# Designing a nanobody against the head-to-tail stopper of Mementomorivirus

Target: MSAWSGTIAVEGRPTDDGRMLMPGRITWPDLPMPLREPDHGEEIGTVQTITREGDLLRATGTWNEAPEEIGLAINILGGESQFATDGAVMVVTGGRIAGVYTSENPAWPEARMDPTEPTT

Starting nanobody, numbered sequentially rather than by an antibody scheme: QVQLQESGGGLVQAGGSLRLSCAASGSIFSELLMGWYRQAPGKQRELVAVIDSGESNYADSVKGRFTISRDNAKNTVYLQMDSLRPEDTAVYYCNAVYIYEFRPGYWGQGTQVTVSS

In silico complex, binder last:
């Protein structure tokens, strides 16, 4: 069992595909929750903490086996959204994190596991 | 698993019109945020137009000239491009994303639009 930390989302900055999380609006469930492989894949670890650090949603947890991908992604349940008043950005104005996943291409370049010292 | 295929690009004189199409497969089309982006040589890719289930929005540079629309029965999004200008010359990419999934959206291969003066 190895610890991980990383960024799971970036608030206030659009993705390359024109979506943005409104700062301070996304919530998450009681932790821990599963860390999974993409597309509703196998549970490979846990998410144990989530905190807001500036624009970043930061997380910690554990994993059982080193993932193939170090990118991280979230999905949101009960989401609310609207187009921005300027530009063609879709702003997510509310919702709750329902999952955290590894991803080969994260929506933000920061959304990834931190580099770690080798474990055991 | 969303696959996107653009068509309708080509060479057109300034002031002319083109209609781009993007057929989507492998998804629940009505849940997708669909968009058109463009990239001219040496420039960053830029958003042109976006459409969800009921609303659309446009970059300022194309408002009044371009119209995005969707046909959910055909799983297709369109970009009607009128009053074309040489600065509209670019590769146009179709994009699809589930709004609440924060992994990368899906991109087509692109279709070239060239507007000659």
């Amino acid at each position: 069992m190895s610890a991980w930390s990383g960024t799971i989302a970036v608030e206030g900055r659009p993705t390359d595909d024109g979506r943005m999380l409104m700062p301070g609006r996304i919530t998450w469930p009681d932790l821990p929750m599963p860390l999974r492989e993409p597309d509703h894949g196998e549970e490979i670890g846990t998410v144990q903490t989530i905190t807001r650090e500036g624009d970043l949603l930061r997380a910690t947890g554990t994993w059982n086996e080193a993932p193939e991908e170090i990118g991280l992604a979230i999905n949101i349940l009960g989401g609310e959204s609207q187009f921005a008043t300027d530009g063609a950005v879709m702003v997510v104005t509310g919702g709750r994190i329902a999952g955290v996943y590894t991803s080969e291409n994260p929506a933000w370049p920061e959304a990834r596991m931190d580099p770690t010292e080798p474990t055991t | 698993q969303v696959q996107l295929q653009e068509s309708g690009g080509g060479l057109v004189q300034a002031g002319g019109s083109l209609r781009l199409s993007c057929a989507a497969s492998g998804s629940i089309f009505s849940e997708l945020l669909m968009g058109w982006y463009r990239q001219a040589p040496g420039k960053q890719r830029e958003l042109v137009a976006v459409i969800d289930s009921g609303e659309s929005n446009y970059a300022d540079s194309v408002k009044g000239r371009f119209t995005i629309s969707r046909d959910n029965a055909k799983n297709t999004v369109y970009l009607q491009m009128d009053s074309l200008r040489p600065e509209d010359t670019a590769v146009y990419y179709c994009n699809a994303v589930y709004i609440y999934e924060f992994r990368p959206g899906y991109w087509g291969q692109g279709t070239q639009v060239t507007v000659s003066s």

The structures and effects on binding described here are a model's presumably reasonable predictions, and none has been measured.

## The CDR3 loop

Q: The binder's Ile99 rests against the target's Met90, and its backbone hydrogen-bonds to the target's Arg19. Is I99V predicted to harm or help the complex?

A: Neither; it is roughly neutral, so the starting design remains the parent, the best design so far. Valine keeps the backbone bond but no longer reaches Met90, and the binder's Pro104 loses touch with the target's Pro106. These contacts seem dispensable.

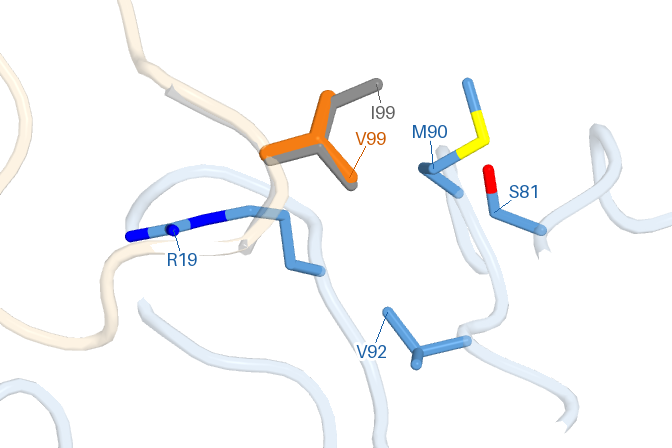
I99V near the target's Arg19 and Met90, with the old side chain gray, the new one orange and target residues blue. Here and below, any dashes link polar atoms that lie close in one sampled model; the discussion ignores those that don't recur across predictions.

Q: The binder's Tyr100 lies against the target's Ile76, Gly79, Glu80, Ser81 and Val92. It pairs backbones with Ile76 and hydrogen-bonds to Ser81 and the Gly79 backbone. Is Y100E expected to weaken or strengthen the association?

A: It weakens it greatly in the prediction, and is dropped. The model cannot place this variant reliably. Glutamate probably fails to fill the ring's space, while bringing negative charge to a partly nonpolar site beside Glu80.

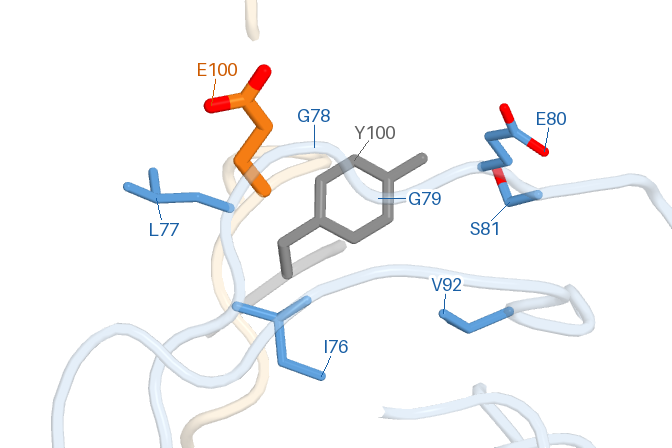
Y100E among the target's Ile76, Gly79, Glu80, Ser81 and Val92.

Q: Y100V replaces the same ring, which spans the target's Ile76 to Val92 surface, with a small nonpolar side chain. Is this a stronger or weaker predicted binder than the parent?

A: Much weaker, so the parent stays. Again no dependable pose emerges. Hydrophobicity alone appears insufficient, perhaps because short, branched valine cannot cover what a flat ring does.

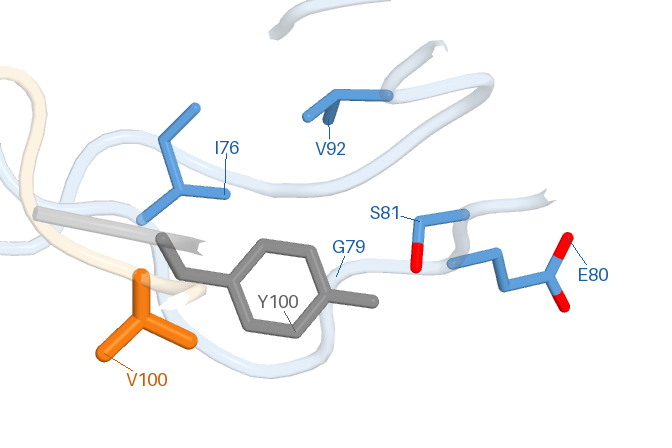
Y100V beside the target's Ile76, Ser81 and Val92.

Q: Further along CDR3, the binder's Pro104 touches the target's Asn105 and Pro106. Does P104S confer improved recognition in the model?

A: Yes, predicted recognition improves, and this variant becomes the parent. Ser104 still rests on Asn105, now pairs backbones with it, and hydrogen-bonds to the backbone of Pro106. Serine has a backbone NH and a hydroxyl, both missing from proline, which likely suit the exposed polar groups of this target loop.

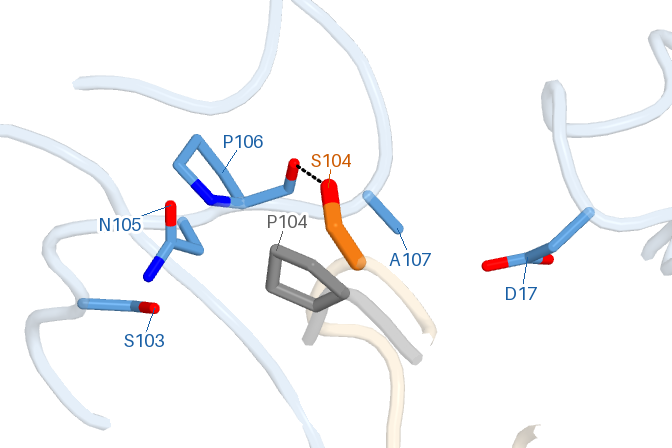
P104S next to the target's Asn105 and Pro106.

## CDR1, CDR2 and CDR3

Q: In CDR1, the binder's Leu33 sits against the target's Phe83 and Met90. Is L33R predicted to improve binding?

A: No, it is about neutral and is not kept. Arginine holds on to Met90, gives up Phe83 and hydrogen-bonds to the backbone of the target's Asp17. The polar gain may simply offset the lost packing.

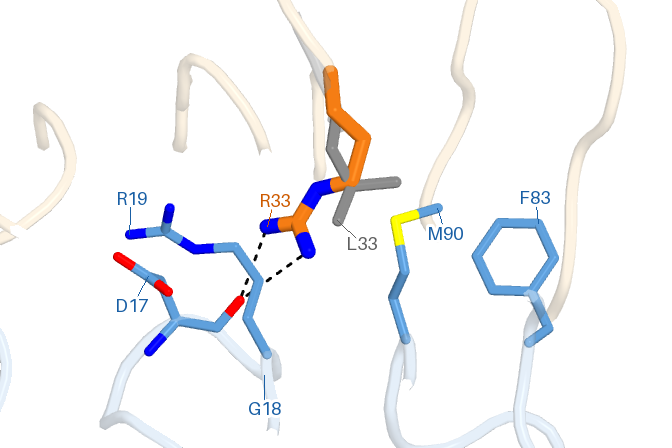
L33R near the target's Asp17, Phe83 and Met90.

Q: The binder's Asn57, in CDR2, touches the target's Phe83 and Ala88 and hydrogen-bonds to the backbones of Ala84 and Gly87. The binder's Phe102 nestles among the target's Arg19, Leu21, Ile74, Ile76, Ala107 and Trp108, pairing backbones with Ile74 and Ala107. How is predicted binding affected by N57V with F102E?

A: Very negatively, and the pair is discarded. No convincing complex is modelled. Valine's side chain cannot form hydrogen bonds, and glutamate would put a charge in a largely hydrophobic pocket. Either or both could be responsible.

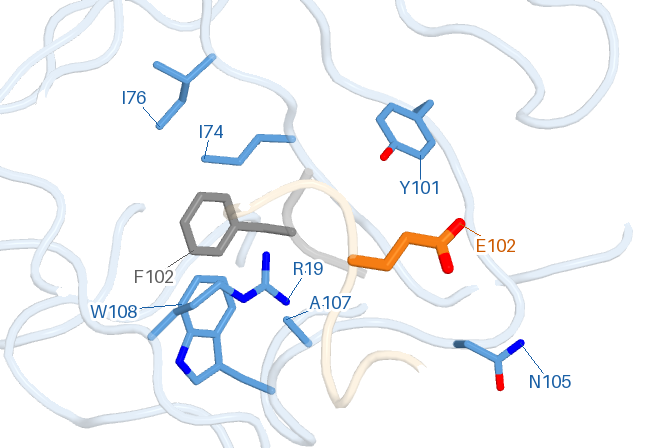
F102E, with the variant laid onto the parent's pose, near the target's Arg19, Ile74, Ile76 and Trp108.

Q: The binder's Tyr100 both packs against the target's Ile76 and pairs backbones with it. Is Y100P expected to be harmful or helpful?

A: Very harmful in the prediction, and the parent is unchanged. The model settles on no trustworthy pose. Proline removes the aromatic ring and the backbone NH while constraining the loop, though the valine result suggests that losing the ring could be enough.

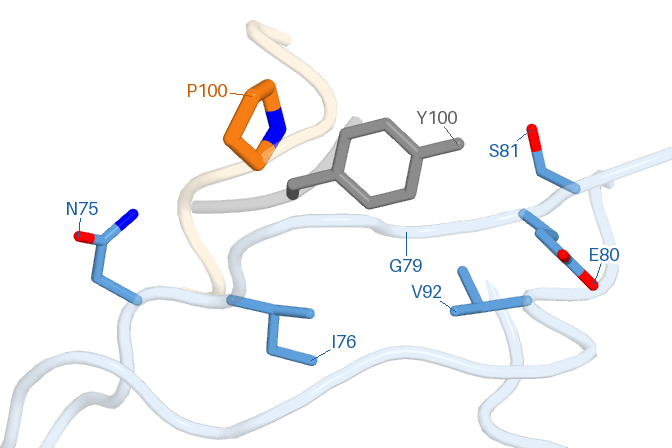
Y100P beside the target's Asn75, Ile76 and Ser81.

Q: The binder's Asn95, at the base of CDR3, only grazes the target's Asp17, while Tyr100 occupies its site by the target's Ile76 and Ser81. Does N95G with Y100V weaken or strengthen the modelled association?

A: It weakens it greatly, and neither substitution is kept. The binder takes a different pose, with Gly95 making no consistent contact. Val100 now meets the target's Ala73, Ile74 and Trp108 and pairs backbones with Ile74, partly taking over the parent's Phe102 site. Y100V fares badly alone too, so glycine need not be the cause.

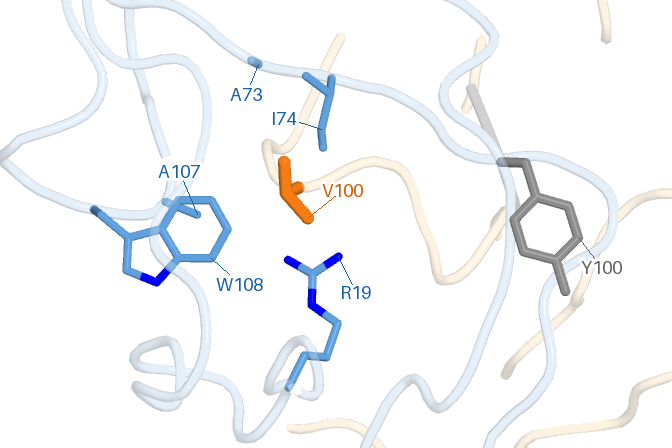
Y100V, with the old binder laid onto the new pose, near the target's Ala73, Ile74 and Trp108.

Q: The binder's Phe102 fills the pocket lined by the target's Leu21, Ile74, Ile76 and Trp108, and its Ser104 hydrogen-bonds to the backbones of the target's Asn105 and Pro106. Is F102N with S104N a stronger or weaker predicted binder than the parent?

A: Far weaker, so the parent stands. Its placement on the target is uncertain. A small polar amide seems a poor replacement for phenylalanine in this pocket, but its effect cannot be separated from that of S104N.

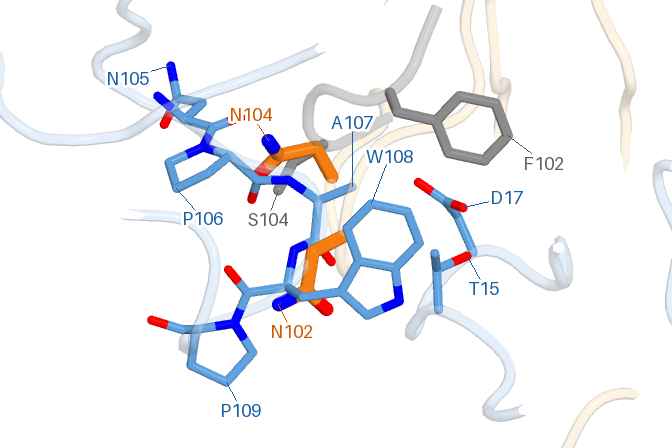
F102N and S104N, with the variant laid onto the parent's pose, near the target's Asn105, Pro106, Ala107 and Trp108.

Q: The binder's Asn57 lies on the target's Phe83 and Ala88 and bonds to the backbones of Ala84 and Gly87. Does N57R confer improved recognition in the model?

A: Yes, predicted recognition improves greatly, making this the new parent. Arg57 keeps the same partners. Elsewhere, the binder's Tyr100 gains a hydrogen bond to the target's Ser81 backbone, and Phe102 gains contact with the target's Thr15 and Val92. Arginine's reach and hydrogen-bond donors may suit the backbone carbonyls and seat the binder better, although the local contacts do not explain so large a gain.

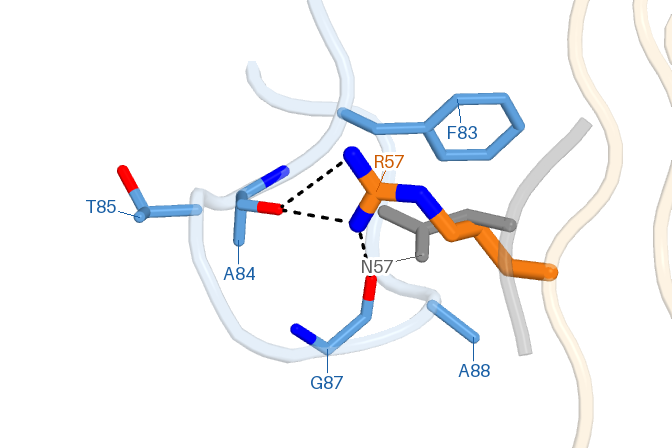
N57R beside the target's Phe83, Ala84, Gly87 and Ala88.

Q: The binder's Tyr100 now hydrogen-bonds to the target's Ser81 and to the backbones of Gly79 and Ser81, besides packing there. Is Y100F, which removes only the hydroxyl, predicted to improve binding?

A: No, it is roughly neutral, and tyrosine stays. Phenylalanine loses those bonds but keeps all the packing and the backbone pairing with the target's Ile76. Together with the glutamate, valine and proline results, this suggests that the ring matters much more than its hydroxyl.

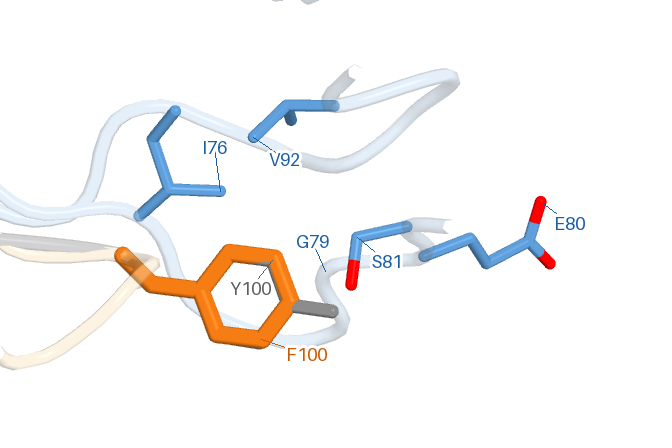
Y100F among the target's Ile76, Gly79, Glu80, Ser81 and Val92.

Q: The binder's Glu101 engages the target's Arg19 through its own backbone. How is predicted binding affected by E101Q?

A: It isn't, really, and the parent is retained. Glutamine keeps the backbone bond, which presumably does not need a charged side chain. The binder's neighbouring Arg103 loses its salt bridge to the target's Asp39, at no evident net cost.

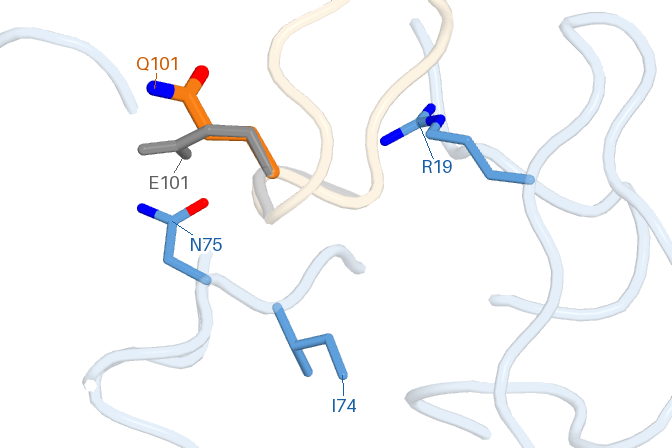
E101Q near the target's Arg19, Ile74 and Asn75.

Q: In CDR2, the binder's Glu55 leans on the target's Phe83. Is E55A expected to harm or help the complex?

A: It is predicted to do great harm, and is rejected. Alanine still touches Phe83, but nearby contacts shift. The binder's Leu33, Val50 and Asp52 lose the target's Phe83, Ala88 and Met90 respectively, while its Leu47 and Val50 pick up the target's Val89. Glutamate may help position this face of the binder, though its own contact does not account for the size of the loss.

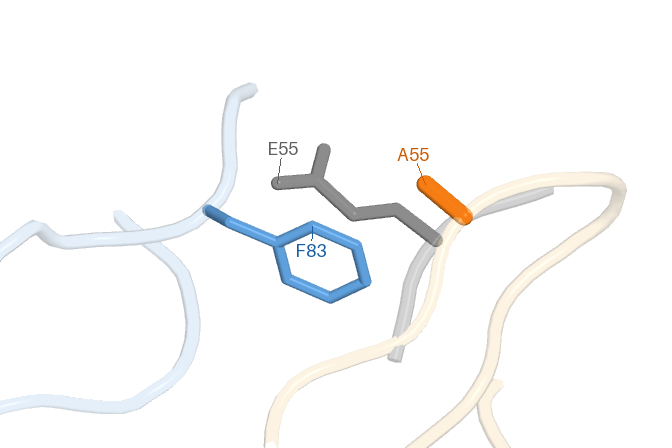
E55A against the target's Phe83.

Q: Late in CDR3, the backbone of the binder's Gly105 hydrogen-bonds to the target's Asp17. Does G105A weaken or strengthen the predicted association?

A: It weakens it, so glycine stays. Alanine keeps the bond and adds packing against Asp17, and the binder's Leu33 gains contact with the target's Arg19. However, the binder's Val97 and Trp107 both lose Asp17. The extra methyl probably crowds a snug site.

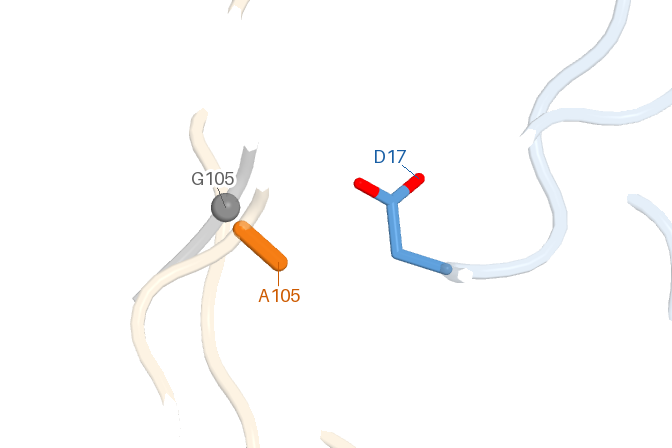
G105A beside the target's Asp17.

Q: The binder's Arg57 packs on the target's Phe83 and Ala88 and bonds to the Ala84 and Gly87 backbones, while Phe102 fills its pocket around the target's Ile74. Is R57K with F102V a stronger or weaker predicted binder than the parent?

A: Weaker, and neither is carried forward. Lysine retains the packing but loses the hydrogen bonds. Valine keeps the target's Leu21, Ile76 and Trp108, along with its packing and backbone pairing at Ile74, but falls short of Thr15, Arg19, Val92 and Ala107. Both losses could contribute.

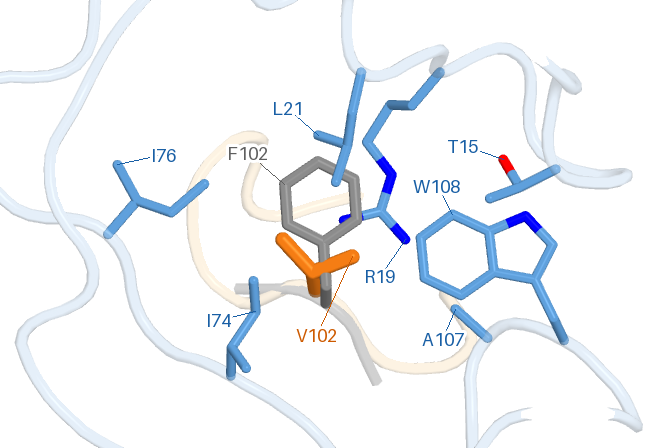
F102V among the target's Arg19, Leu21, Ile74, Ile76 and Trp108.

Q: The binder's Leu33 in CDR1 and Asp52 in CDR2 both touch the target's Phe83 and Met90. Does L33M with D52Y confer improved recognition in the model?

A: Yes, predicted recognition improves, and both substitutions are kept. Met33 and Tyr52 have the same partners as before, while the binder's Val50 and Phe102 let go of the target's Ala88 and Thr15 respectively. Flexible methionine and an aromatic ring in place of a charge plausibly fit this hydrophobic patch better, but neither can be credited alone.

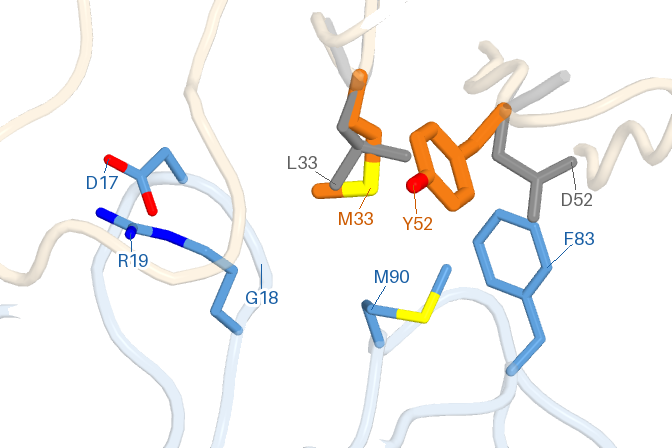
L33M and D52Y near the target's Phe83 and Met90.

## The whole interface

The best design comes from this last round and carries L33M, D52Y, N57R and P104S. It has a confidently modelled interface and is predicted to bind far better than the starting nanobody.

Final sequence: QVQLQESGGGLVQAGGSLRLSCAASGSIFSELMMGWYRQAPGKQRELVAVIYSGESRYADSVKGRFTISRDNAKNTVYLQMDSLRPEDTAVYYCNAVYIYEFRSGYWGQGTQVTVSS

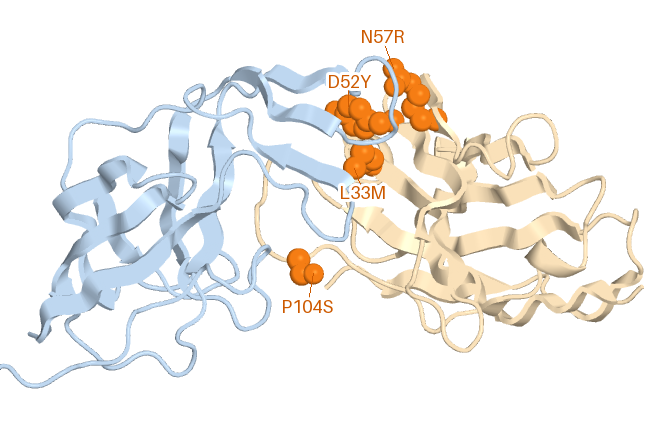
The final complex, with the target pale blue, the binder pale orange and side chains that differ from the start as orange spheres.

The predictions favor a CDR3 with an aromatic ring at position 100, either tyrosine or phenylalanine, lying by the target's Ile76, Ser81 and Val92. They also appear to favor a large hydrophobic residue at 102, in the pocket of the target's Leu21, Ile74 and Trp108, although that position is only ever changed alongside another. Serine at 104 offers hydrogen bonding to the target's Asn105 loop, and glycine at 105 leaves room for the target's Asp17. Binder positions 99 and 101, which hold the target's Arg19 through their backbones, tolerate conservative changes.

Around the target's Phe83 and Met90, the predictions favor the binder's Met33 and Tyr52 as a pair, glutamate at 55, and arginine at 57 to bond with the target's Ala84 and Gly87 backbones. They argue against losing the ring at 100, putting small or polar residues at 102, trimming Glu55 to alanine, or adding even a methyl at 105.